Side-chain changes in a minibinder against bacterial adenylate kinase

Target, bacterial adenylate kinase: MMKIYVAGLPGSGKTTQTEKLGKYLNLPVAQMGVILRKIAVEDGEKGEMMKQVMSTGQLLSDEEVAQIMGDEVSGEEYKDGFVMEGFPRTEKQVELFNPDFDKVIYLEVSEDALVKRLLGRGRMDDSEEAIKKRMEVQKAGFEQVLGCYRDKLVKIDGEQSVDKVFESIVAHLKDES

Starting binder: MTTEEKIEEMKERLLEALGSGMSSSELFKYYIELAREFGFSDEDLERLANMLRFLMQILDYAD

Co-folded model of the target and the binder:
Amino acid sequence: MMKIYVAGLPGSGKTTQTEKLGKYLNLPVAQMGVILRKIAVEDGEKGEMMKQVMSTGQLLSDEEVAQIMGDEVSGEEYKDGFVMEGFPRTEKQVELFNPDFDKVIYLEVSEDALVKRLLGRGRMDDSEEAIKKRMEVQKAGFEQVLGCYRDKLVKIDGEQSVDKVFESIVAHLKDES
Amino acid sequence: MTTEEKIEEMKERLLEALGSGMSSSELFKYYIELAREFGFSDEDLERLANMLRFLMQILDYAD
Repeated sequence: MMKIYVAGLPGSGKTTQTEKLGKYLNLPVAQMGVILRKIAVEDGEKGEMMKQVMSTGQLLSDEEVAQIMGDEVSGEEYKDGFVMEGFPRTEKQVELFNPDFDKVIYLEVSEDALVKRLLGRGRMDDSEEAIKKRMEVQKAGFEQVLGCYRDKLVKIDGEQSVDKVFESIVAHLKDES
Repeated sequence: MTTEEKIEEMKERLLEALGSGMSSSELFKYYIELAREFGFSDEDLERLANMLRFLMQILDYAD
């Protein structure tokens, strides 16, 4: 059983590396963004919850986010491990649900490189000021989360090509065995 | 259509678009198109803003 968290600021390439690593290790991937989109179209209790949250303008709480991920990885397909992305993003989320990761991979990318990558994606809130504000908030949360996993943390240079970043991740995992 | 019917239909369409994997820029454009199509008054702006805040939160997790 192996549980890996791929972490990084917006634009760091964490989604790409999560998917590649899941395929390489033959492990399911648990991506908070994908899970939330899937729940958005469900007819059951979680789908109705999403419609209610949408109506009120309240954000999903740390409690709701933690429960959603906890429910997801309690599934049979995750029994032998997983690669996780998008959770946890705050220390509170770790307190509410700690997957007890074996490795935490943090993709380091300079602020200038992140700004350039995010501006190229064309999100509606992607002005330079909005991007920097999002990064500041998420950076503070990640510093707390990474502190919870100090003994398991590996920092990887994310300013390389996709393939070279992936090779660096895999090289580290092989060194651990 | 009543305002409530417009809001409910718009929510359904936005959730369907979100679940289909629409990109952030496509989803924002679609949100604007729906708001125009249904024709909301100034009294409805808070409810429209609520929907937008939700979309932004979900898309932020996908980053």

All structures and binding outcomes reported here are computed predictions, not measurements.

1. The L52->F, Q57->W, D60->F mutant should bind far less avidly than the starting binder, the initial running best. Originally, L52 rests against target M124, Q57 lies along target L59 and L60 and hydrogen-bonds to the latter's backbone, and D60 pairs with target R134. The mutant has no reliable placement. Added bulk or lost polar bonds could be responsible.

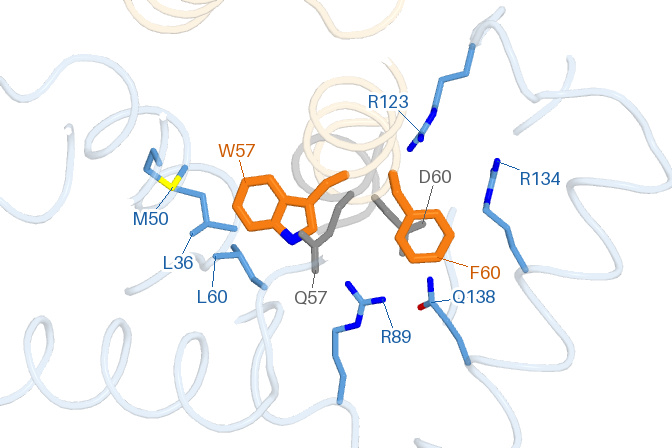
D60->F and Q57->W overlaid on the earlier pose near target L60, R89 and R134, with old side chains gray, new ones orange and target residues blue. Dashes in these pictures mark polar contacts in a single prediction; the discussion ignores those that don't recur across predictions.

2. What Y61->V does, in the prediction, is reduce binding sharply. Binder Y61 nestles among target M32, L36, V65 and R89 and hydrogen-bonds to target Q93. With valine, no convincing complex forms, probably because its short side chain neither fills this pocket nor offers a hydroxyl.

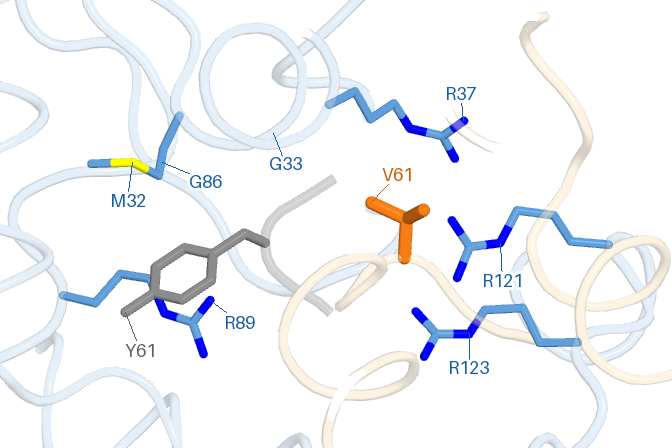
Y61->V overlaid on the earlier pose near target M32, G86 and R89.

3. Candidate D60->S, A62->S yields a predicted affinity gain and becomes the running best. Position 60 trades its salt bridge with target R134 for side-chain and backbone hydrogen bonds to target R89, while S62 only grazes the target. The new bonds may outweigh the losses, which include binder Y61's bond to target Q93, but neither serine is tested alone.

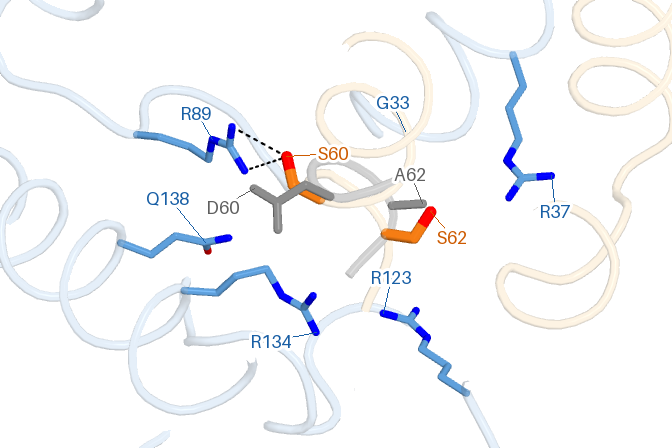
D60->S and A62->S with target R37, R89 and R134.

4. Once D63->E is introduced, the modelled interaction strengthens, and the change is kept. Binder D63 bonds to the backbone of target G11 and G13 through T15, and pairs with target K14. The longer E63 instead lies against target P10 and pairs with target R123, its backbone bonding to K14. Binder S62 also gains a hydrogen bond to target R37. The extra reach may suit this positively charged site.

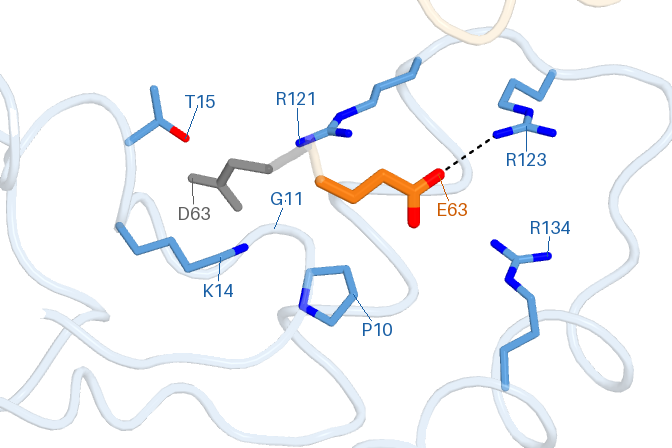
D63->E with target P10, K14 and R123.

5. Introduced into the running best, I32->L, N50->K and L55->A produce a predicted gain in binding and are carried forward. Position 32 stays off the interface, K50 keeps only target G57 of asparagine's partners, and A55 gives up contact with target M54. Binder R53 and F54 now meet target L59, and binder G21's backbone bonds to target R37. The binder may seat better overall, though no single change can be credited.

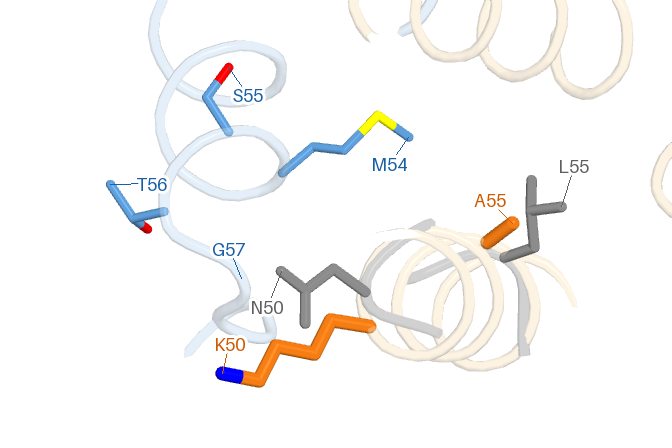
N50->K and L55->A with target M54 through G57.

6. Once M22->Q, S24->T and F54->K are made, the binder is expected to grip far more loosely. Beforehand, M22's backbone bonds to target R37, S24 is peripheral, and F54 covers target M50, V53, M54, L59 and L60. Afterwards the placement is uncertain. Burying a charge in that hydrophobic patch is a plausible cause, but it is not isolated.

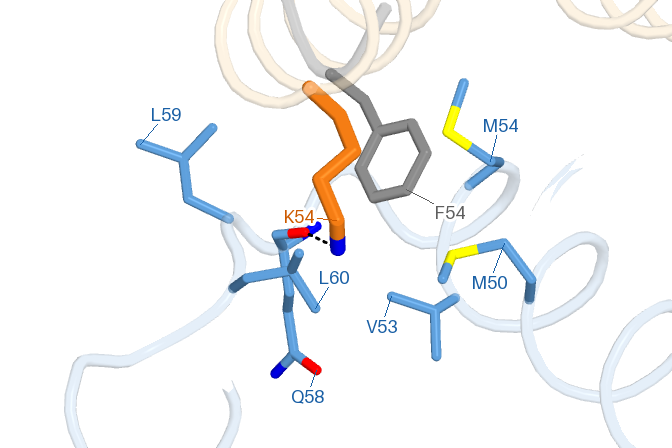
F54->K overlaid on the earlier pose near target M50, V53, M54, L59 and L60.

7. The K11->R, M22->F mutant should bind more avidly and becomes the running best. Like the lysine, R11 lies on target M54, but it rests against target S55 instead of hydrogen-bonding to it. F22 retains the backbone bond to target R37, while binder G21 loses its own. These small shifts leave the gain unexplained.

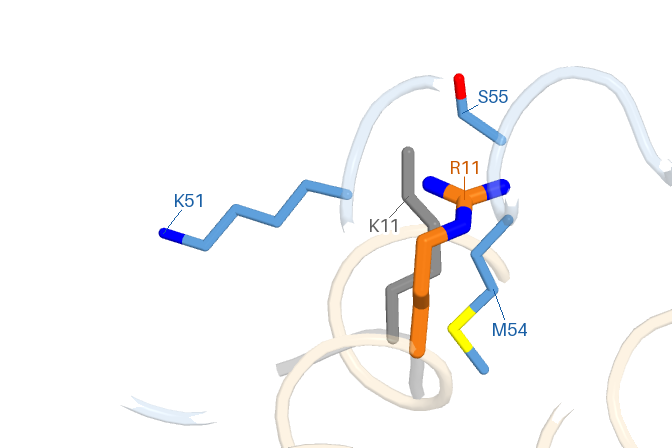
K11->R with target K51, M54 and S55.

8. What L15->F does is greatly reduce predicted binding. The ring keeps leucine's contacts with target A40, K51 and M54 and adds target M50, but binder L18 loses its backbone bond to target R37. Although other contacts appear, the larger side chain may push the first helix out of position.

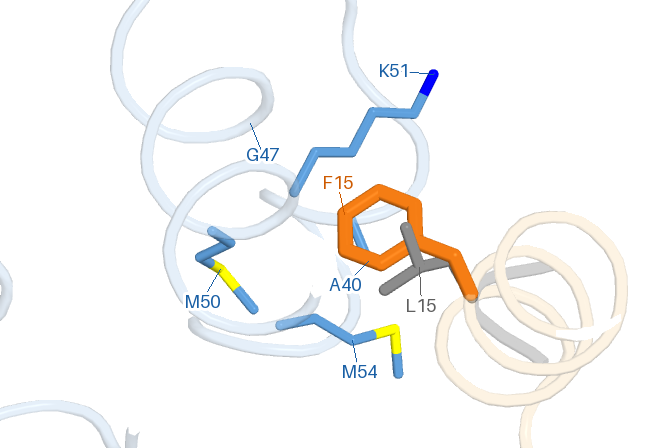
L15->F with target A40, M50, K51 and M54.

9. Candidate E9->A, R47->H, M51->Q yields a large predicted affinity loss. Positions 9 and 47 make no lasting target contact before or after, and Q51 meets target M54 as methionine does. The contacts do not account for the result.

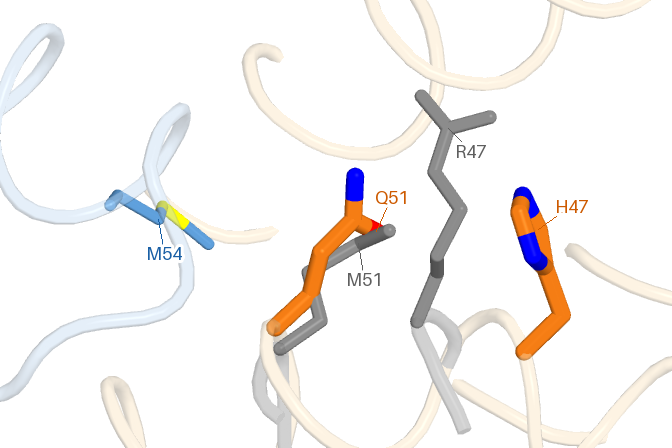
M51->Q and R47->H with target M54.

10. Once F28->E and R47->H are introduced, the modelled interaction weakens. Neither original residue holds the target; E28 also stays clear, and H47 only brushes target S55. Binder R11 loses contact with S55 while binder L18 gains target A40, which offers no clear explanation.

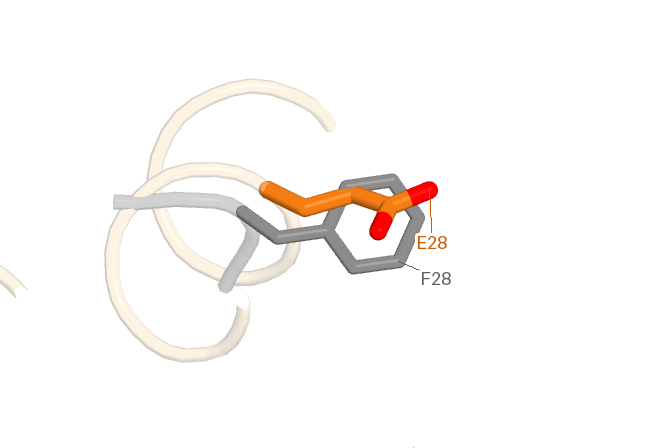
F28->E, with no target residue close enough to be drawn.

11. Introduced alone into the running best, F28->E produces a predicted loss in binding. This change could therefore account for the previous result. Neither side chain steadily touches the target, so phenylalanine may instead support the binder's own fold.

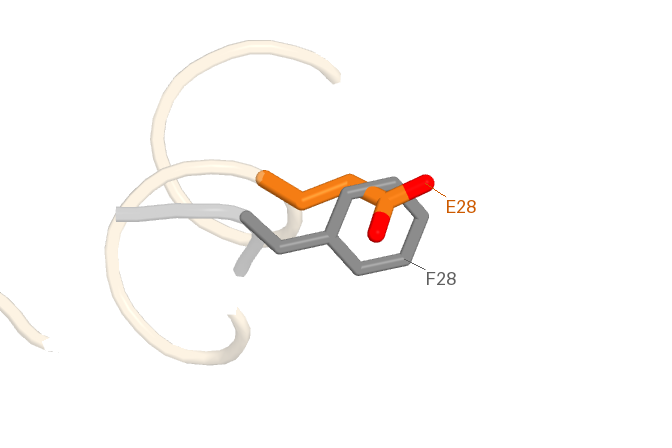
F28->E on its own, with no target residue in drawing range.

12. Once L59->R is made, the binder is expected to grip much more loosely. Binder L59 just reaches target R37, and arginine places a like charge beside it. Binder L18 and F22 both lose their backbone bonds to R37, suggesting that repulsion disrupts this anchor.

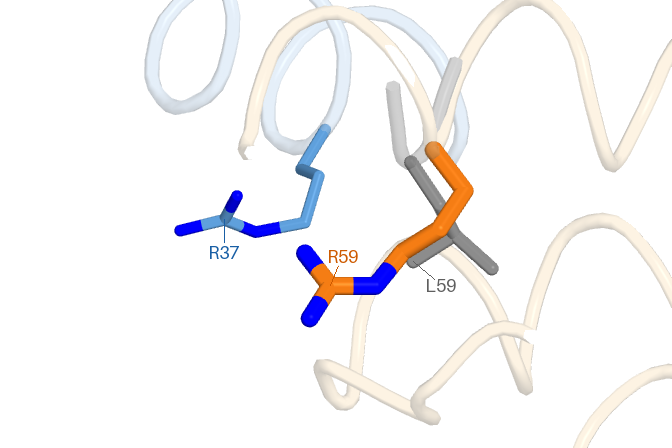
L59->R with target R37.

13. The R47->H, F54->V mutant should bind less avidly than the running best. H47 again skims target S55. V54 keeps target V53, M54 and L59 and adds G57, but loses target M50 and L60. Valine probably covers too little of the patch, though the changes are not separated.

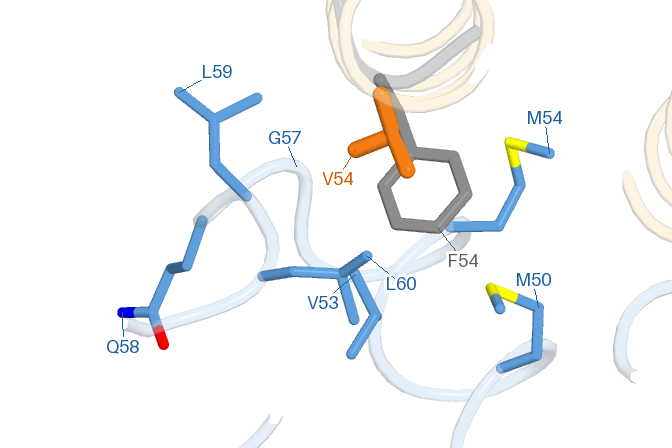
F54->V with target M50, V53, M54, L59 and L60.

14. What I58->V does is leave predicted binding about as it was, so the running best stands. Valine retains target L36 but no longer reaches target L60, a contact that appears dispensable here.

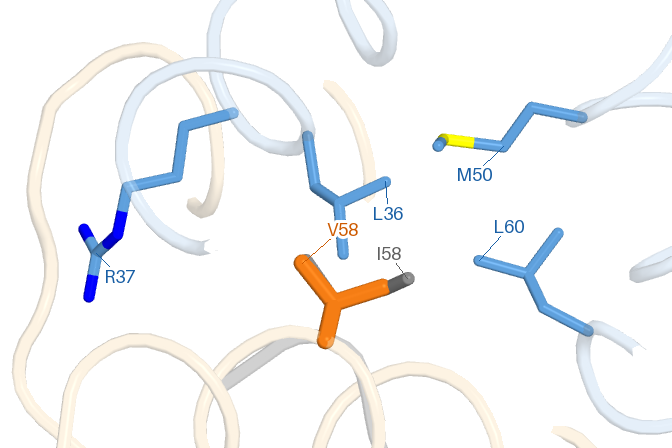
I58->V with target L36 and L60.

15. Candidate S24->A, E33->R, M51->Q yields approximate parity in predicted affinity and is not kept. Positions 24 and 33 remain off the interface, and Q51 has only faint contact with target M54, where methionine sits firmly. M51->Q is tolerated here, so it may not be the sole cause of candidate 9's loss.

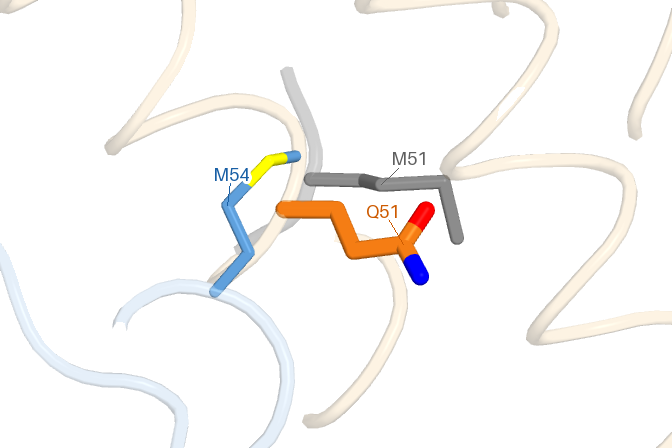
M51->Q with target M54.

16. Once E12->D, R47->H and L59->I are introduced, the modelled interaction strengthens, and all three are kept. D12 comes within marginal reach of target K51, and I59 grazes target R37 as leucine does. H47, unlike arginine, hydrogen-bonds to the backbone of target S55, and binder R11 also bonds to S55. These bonds may help, but R47->H also appears in three candidates predicted to bind less well, so it cannot take the credit alone.

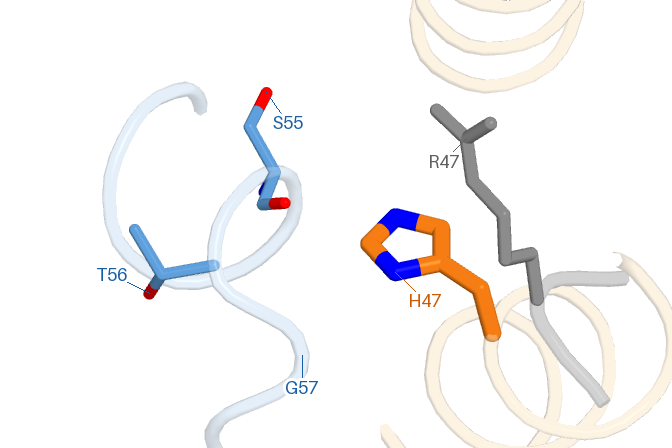
R47->H with target S55, T56 and G57.

Candidate 16 is the overall best, with a confidently modelled interface and much stronger predicted binding than the starting binder. It accumulates the changes of candidates 3, 4, 5, 7 and 16.

Final binder: MTTEEKIEEMRDRLLEALGSGFSSSELFKYYLELAREFGFSDEDLEHLAKMLRFAMQIISYSE

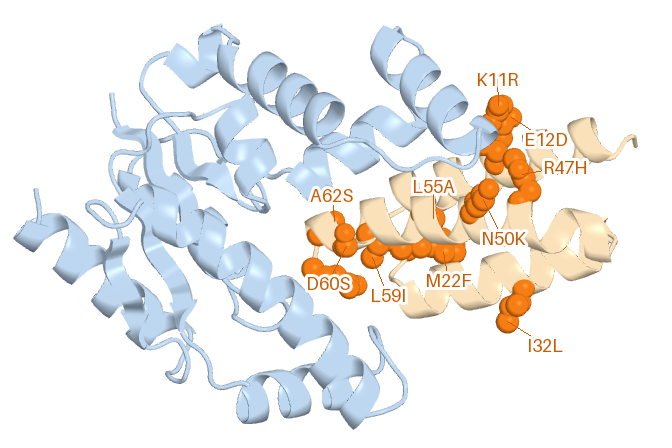
The final complex, with the target pale blue, the binder pale orange and side chains that differ from the start as orange spheres.

The predictions favor a binder with two aromatic anchors: Y61 in the pocket of target M32, L36, V65 and R89, with hydrogen bonds to R89 and Q93, and F54 across target M50, V53, M54, L59 and L60. Around them, leucine suits binder position 15 better than phenylalanine, and either isoleucine or valine serves at 58. Binder Q57 bonds to the backbone of target L60 in both the starting and final designs.

Polar contacts complete the favored interface. Binder S60 engages target R89, E63 sits by target K14, and R11 and H47 meet target S55. Target R37 bonds to binder S62 and to the backbone at binder positions 18 and 22. The predictions argue against positive charge at binder position 59, a small residue at 61, and glutamate in place of F28, even though F28 lacks steady target contact in the later designs. On evidence from combined changes only, they also disfavor a small or charged residue at 54 and crowding positions 52, 57 and 60 with aromatic rings.